# Side-chain choices in a nanobody against the ribonuclease AF_1683

The starting design was a 116-residue nanobody, modelled against helices and adjoining loops of the VapC ribonuclease AF_1683 from *Archaeoglobus fulgidus*. Binding was never measured; all structures and outcomes here were computed.

Target sequence: MAALIDTGIFFGFYSLKDVHHMDSVAIVVHAVEGKWGRLFVTNHILDETLTLLKYKKLPADKFLEGFVESGVLNIIYTDDEVERKALEVFKARVYEKGFSYTDAISEVVAEELKLKLISYDSRFSLPTIGRDYWKSLDESERKRISAILREKGIDG

Starting binder sequence: QLQLVESGGGLVQAGGSLRLSCTASGSAYAMGWFRQGPGKEREFVAVIAVDGGSTYYVDSVKGRFTISRDNAKNTLYLQMNSLKSEDTAVYYCAAFVLDGYLIIYWGKGTRVTVSS

Folding the sequences together gives this model.
Amino acid sequence: MAALIDTGIFFGFYSLKDVHHMDSVAIVVHAVEGKWGRLFVTNHILDETLTLLKYKKLPADKFLEGFVESGVLNIIYTDDEVERKALEVFKARVYEKGFSYTDAISEVVAEELKLKLISYDSRFSLPTIGRDYWKSLDESERKRISAILREKGIDG
Amino acid sequence: QLQLVESGGGLVQAGGSLRLSCTASGSAYAMGWFRQGPGKEREFVAVIAVDGGSTYYVDSVKGRFTISRDNAKNTLYLQMNSLKSEDTAVYYCAAFVLDGYLIIYWGKGTRVTVSS
């Protein structure tokens, strides 16, 4: 079991005002707890995430520390064949508003490696996990996650 | 600052067993083991949710390694059976905390050497 995590999940995690903030918090808690097994991003998602966080003055350094340098995320570095297939996917959908090249890469990678796709974007041809995630949890799980947010790693 | 102290590493023959321990000074919502082999990046090994005890393992250790936790002692364990030379690494205890960010507290590591 493995999952590919889209940029919007990380953006929602760090952006407290984002409509998806609590969805992202719950997804991150569950991802770290192993709900979806091994966690991946592509080098394209990594690029997009770092660039967006920096542009929005959100803590890209904390993303690097907690998700990348830690080994929590596994980075898929795409090869020429994946890029060529993604260009074809992108070209076929070039006039679709909001469907990015990174999305095309994600579709190719998730399909070929049979990854669950965790994203808020409804434009993927593959099933996605993420929309309404917080609301989909039962009340006890929402309370648990809220308690985790208040808890700090405090000595003594 | 959450502090983590590992123990239990050592030299062992292939096919042997070791049990790693990690005592935590505070609470986390999940704890896990990572390892870093010679010349390699740190890699995930196993994780346990502190609440509920669900576990996940990297494929290369499934069926051989068992992660567990003693809540009363705030101690994380990794039972490693059927050890292979590729399991040679420094093993790090990790504790996951949310404080506006994903924060990971790390132990100093305990060395495991598997000889053929």

Numbering is sequential along each chain and follows no antibody scheme. Binder Tyr29, Phe96, Leu98 and Leu102 covered a largely hydrophobic surface that included target Phe13, Val29, Val32, Phe67 and Ile148. Binder Tyr56 and Tyr101 supplied further aromatic contacts, while binder Asp59 and Asp99 formed salt bridges with target Arg38 and Lys152, respectively. Each variant was made by mutating the best binder so far, called the template.

## 1. Tyr56His

Per the model, Tyr56His probably lowered affinity. The tyrosine had rested against target Gly34, Gly37 and Arg38 and hydrogen-bonded to the Arg38 backbone. Histidine bonded instead to the backbone of target Gly34 and touched Gly34 and Lys35. Its shorter reach apparently suited this stretch less well.

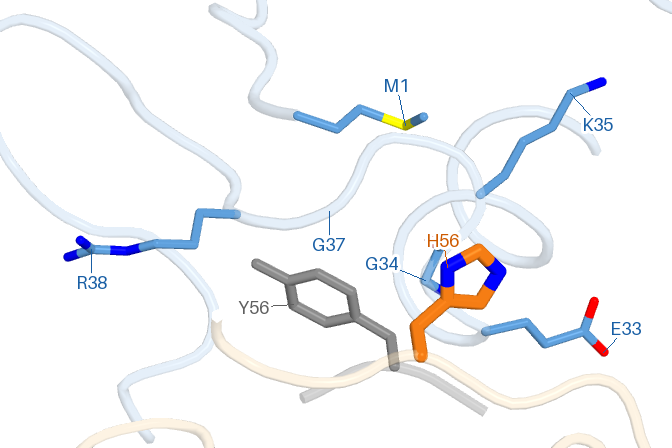
Tyr56His, with the old side chain gray, the new one orange and target residues, including Gly34, Lys35, Gly37 and Arg38, blue. Dashes in these pictures mark polar contacts in a single prediction; the text follows the consensus of the predictions, so the two can differ.

## 2. Tyr101His

Judged against the template, Tyr101His conferred essentially no change in predicted binding. Histidine met the same target residues as tyrosine: Tyr14, Pro59 and Lys62. A smaller aromatic ring seemed sufficient here but offered no advantage, so tyrosine stayed.

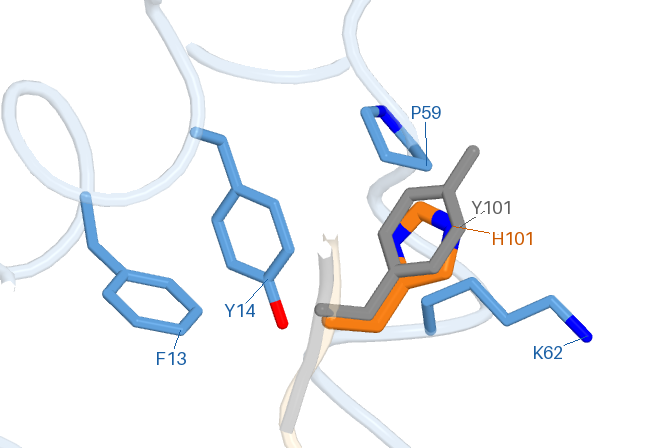
Tyr101His beside target Phe13, Tyr14, Pro59 and Lys62.

## 3. Val97Tyr and Tyr101Trp

What Val97Tyr and Tyr101Trp did together was reduce predicted binding. Binder Val97 had only grazed target Gly153, whereas tyrosine lay against Glu151, Lys152 and Gly153. The tryptophan kept target Tyr14 and Lys62 but lost Pro59. Either enlargement could have been responsible, since this variant did not separate them.

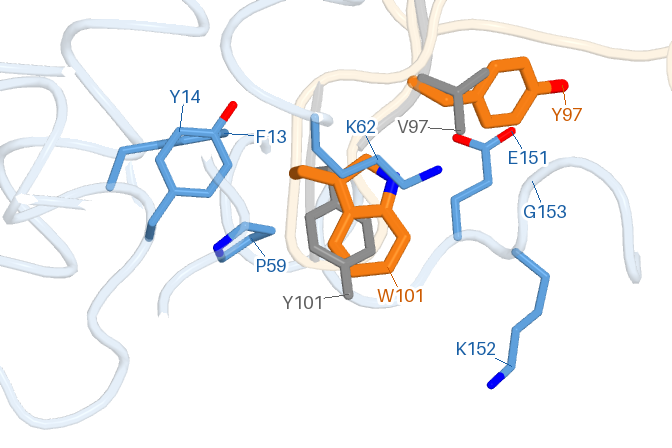
Val97Tyr and Tyr101Trp with target Tyr14, Pro59, Lys62 and Glu151 to Gly153.

## 4. Asp51Glu and Leu98Ile

According to the model, Asp51Glu with Leu98Ile probably raised affinity slightly, and this variant became the template. Glutamate lay against target Arg144, as aspartate had. Isoleucine retained target Phe13 and Ile148 and also reached Leu149, while binder Val47 came to touch target Glu33. Both mutations preserved chemical character, suggesting a small adjustment of fit.

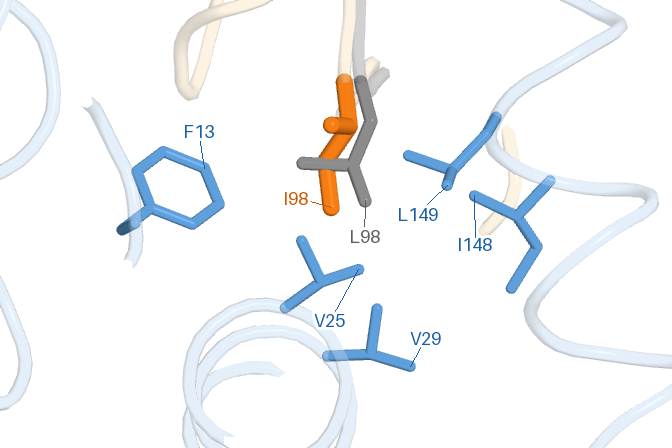
Leu98Ile among target Phe13, Val29, Ile148 and Leu149.

## 5. Glu51Asp

Relative to the new template, Glu51Asp made no appreciable difference to predicted binding, and glutamate was retained. Either acid touched target Arg144. This reversal hinted that Leu98Ile mattered more in the preceding slight gain, although the contact between binder Ile98 and target Leu149 disappeared here without evident cost.

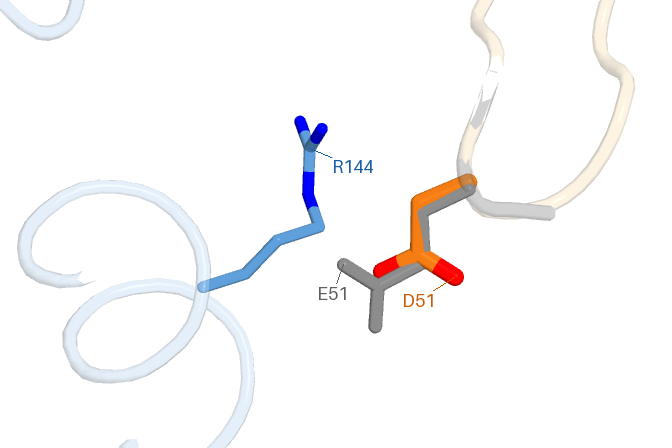
Glu51Asp next to target Arg144.

## 6. Glu51Trp

In essence, Glu51Trp left predicted binding as it was, and it was not adopted. Tryptophan took over the contact with target Arg144, a type of residue that can associate with aromatic rings as well as acids. Position 51 thus appeared to require neither a negative charge nor a particular size.

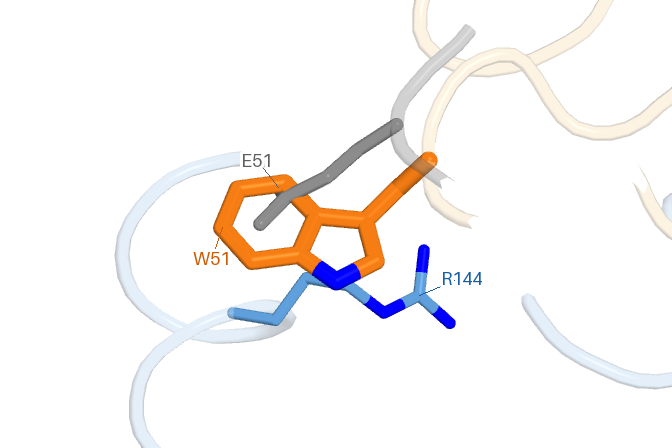
Glu51Trp next to target Arg144.

## 7. Asp99Trp

The model indicated that Asp99Trp probably lowered affinity. Aspartate had formed a salt bridge with target Lys152. Tryptophan spread across target Glu151, Lys152 and Gly153 but could not pair with the lysine's charge. Broader coverage of this polar patch apparently did not make up for replacing a small, acidic side chain.

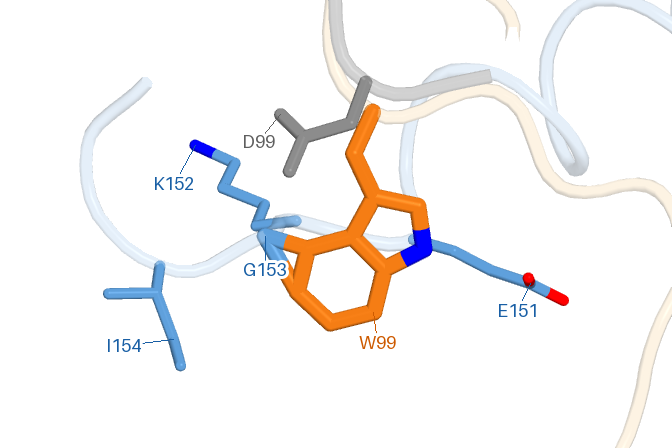
Asp99Trp alongside target Glu151, Lys152, Gly153 and Ile154.

## 8. Tyr101Trp

Compared with the template, Tyr101Trp alone conferred diminished binding in the prediction. Like tyrosine, tryptophan touched target Tyr14, Pro59 and Lys62, so its own contacts did not explain the decline. Since histidine had been tolerated, the double ring may have been too bulky, and it may also have contributed to the loss in variant 3.

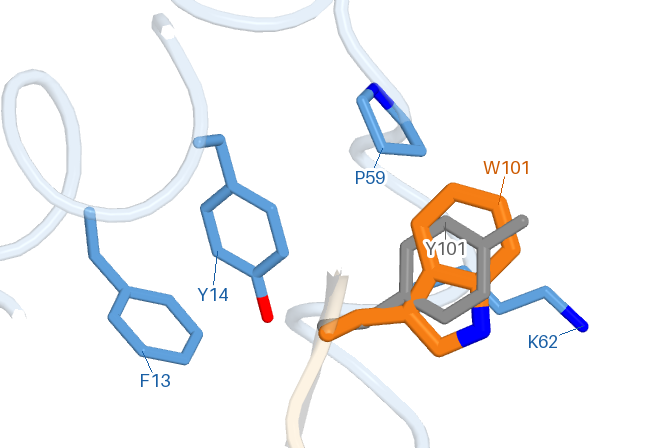
Tyr101Trp beside target Phe13, Tyr14, Pro59 and Lys62.

## 9. Gly100Ile and Tyr101Trp

The effect of combining Gly100Ile with Tyr101Trp was to reduce predicted binding sharply. Glycine had brushed target Phe13, Tyr14 and Lys152, and isoleucine, despite its size, only skimmed the first two. Tryptophan lost target Pro59. The drop exceeded that for Tyr101Trp alone, implicating isoleucine, at least in this pairing. Glycine permits backbone angles that a branched residue resists, and the binder loop may have needed that freedom.

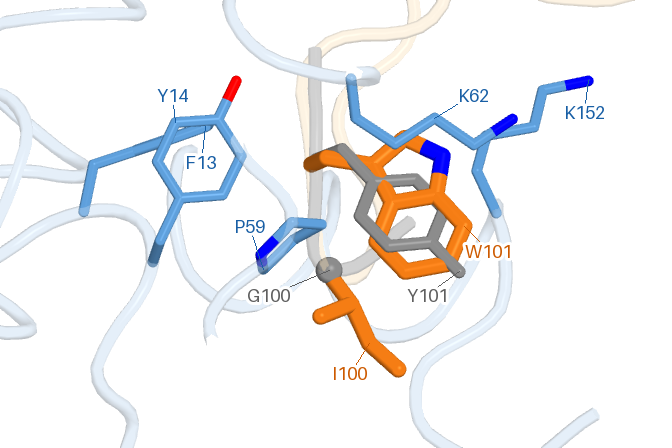
Gly100Ile and Tyr101Trp with target Phe13, Tyr14, Pro59, Lys62 and Lys152.

## 10. Phe96Met and Gly100Glu

Per the model, Phe96Met with Gly100Glu probably weakened affinity. Methionine kept phenylalanine's contact with target Val32, and glutamate added a salt bridge to target Lys152 where glycine had made only glancing contact. However, binder Leu102 lost target Phe13, among other changes. Removing the aromatic ring, the flexible glycine or both may have outweighed the new charge pair.

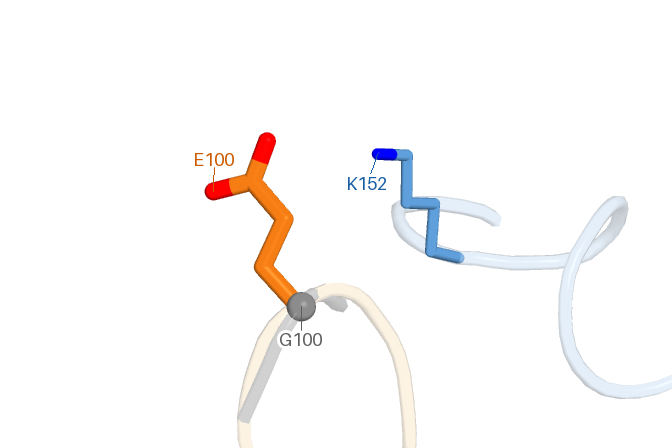
Gly100Glu next to target Lys152.

## 11. Tyr56Ala

Judged against the template, Tyr56Ala gave poorer predicted binding. Tyrosine had covered target Gly34 and Gly37, but alanine reached only Gly34. Binder Ala49 and Glu51 also parted from target Glu33 and Arg144, respectively. Glycines leave backbone exposed for a broad ring to rest on, which may explain why both smaller replacements at position 56 fell short.

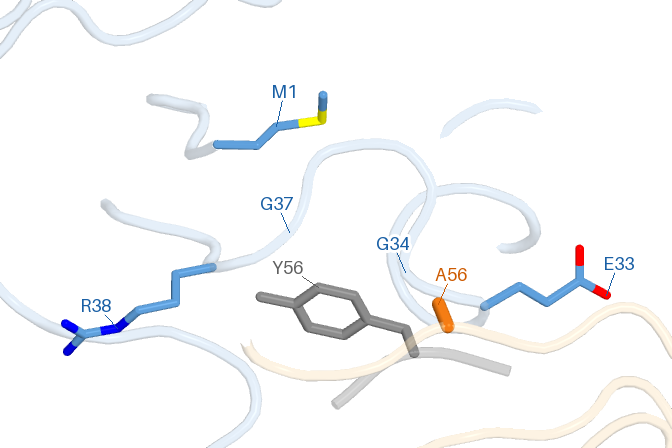
Tyr56Ala near target Glu33, Gly34, Gly37 and Arg38.

## 12. Ile104Val

What Ile104Val did was boost predicted binding, and the mutation joined the template. Isoleucine had touched target Gly66, whereas valine touched Ser70, about one helical turn along. Valine is similarly branched and hydrophobic but one carbon smaller, so it may have let the binder settle more comfortably against this helix.

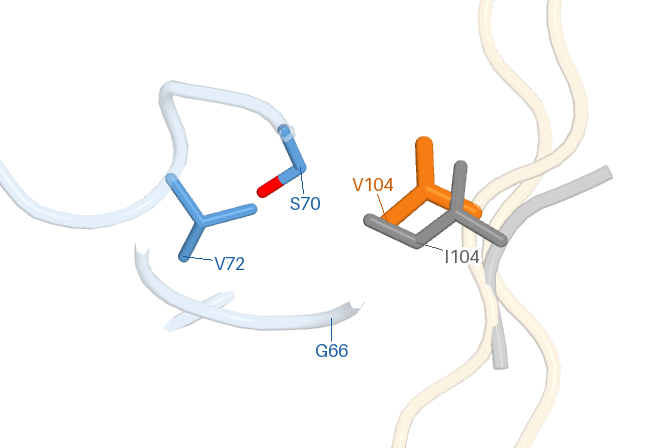
Ile104Val with target Gly66, Ser70 and Val72.

## 13. Tyr29Trp

By the model's estimate, Tyr29Trp probably increased affinity, and it too was carried forward. Tryptophan preserved tyrosine's contacts with target Val29, Val32, Glu33 and Ile148 and added a hydrogen bond to Glu33. Binder Phe96 and Ile98 gained target Val72 and Leu149, respectively, although binder Leu102 lost target Val32. The indole ring offers a wide nonpolar face and an NH donor, a plausible match for a hydrophobic patch bordered by an acid.

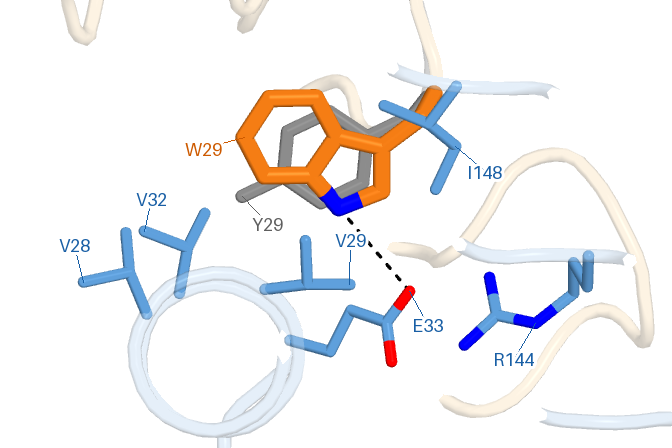
Tyr29Trp among target Val29, Val32, Glu33 and Ile148.

## 14. Asp99Asn

Set against this template, Asp99Asn conferred slightly weaker predicted binding. Both side chains touched target Lys152, and the template no longer showed a salt bridge there. Binder Ser27 gained hydrogen bonds to target Glu151 and Lys152, while binder Trp29 lost its bond to target Glu33. Because asparagine resembles aspartate in size but is neutral, the result suggested a modest benefit from negative charge, consistent with Asp99Trp.

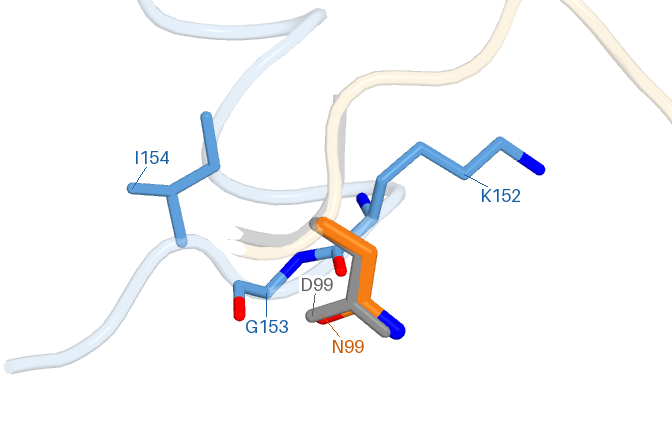
Asp99Asn alongside target Lys152, Gly153 and Ile154.

## 15. Phe96Tyr

The effect of Phe96Tyr was a large reduction in predicted binding. Phenylalanine had sat against target Val32 and Val72. Tyrosine instead met target Glu33 and Ile148, hydrogen-bonding to Glu33, and the whole binder docked differently. The added hydroxyl was probably hard to accommodate at the original nonpolar site.

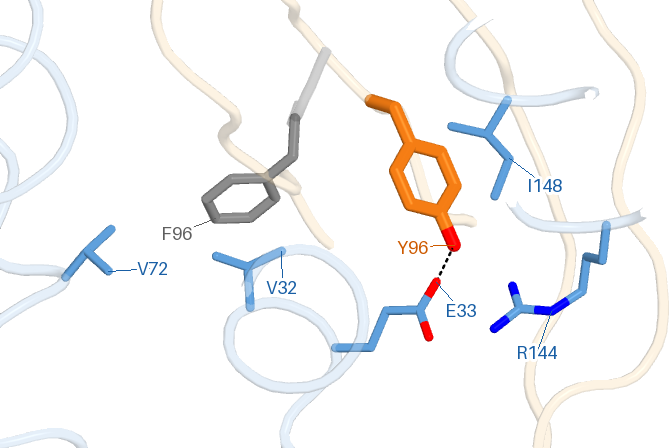
Phe96Tyr with target Val32, Glu33, Val72 and Ile148.

## The final design and the target's preferences

The best design was variant 13, which carried Tyr29Trp, Asp51Glu, Leu98Ile and Ile104Val. Its predicted binding was far better than that of the starting design, and its interface was modelled with confidence.

Final binder sequence: QLQLVESGGGLVQAGGSLRLSCTASGSAWAMGWFRQGPGKEREFVAVIAVEGGSTYYVDSVKGRFTISRDNAKNTLYLQMNSLKSEDTAVYYCAAFVIDGYLIVYWGKGTRVTVSS

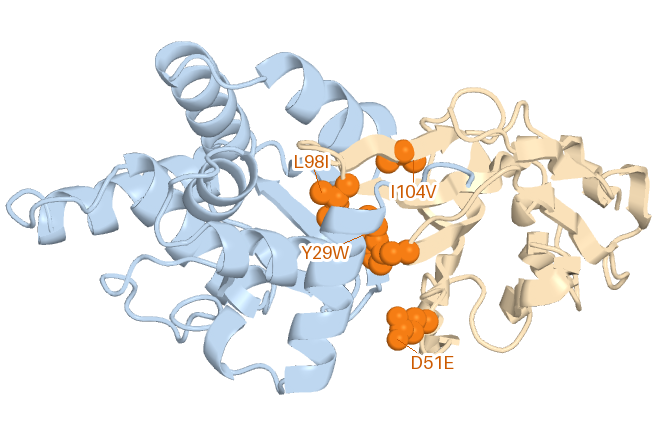
The final complex, with the target pale blue, the binder pale orange and side chains that differ from the start as orange spheres.

The predictions favored a hydrophobic center built from binder Trp29, Phe96, Ile98 and Leu102, covering target Phe13, Val29, Val32, Phe67, Val72, Ile148 and Leu149. The clearest gains came from tryptophan at binder position 29, which also bonded to target Glu33, and from the compact valine at 104, beside target Ser70. Evidence for isoleucine over leucine at 98 was weaker.

Elsewhere on the binder, the model preferred tyrosine at 56 over the target's glycines, aspartate at 99 near target Lys152, and a single ring, tyrosine or histidine, at 101. Position 51 accepted aspartate, glutamate or tryptophan. Glycine at 100 and valine at 97 seemed worth keeping, although their replacements were tested only alongside other mutations. The predictions argued against smaller residues at 56, tryptophan at 99 or 101 and, especially, a hydroxyl on the ring at 96.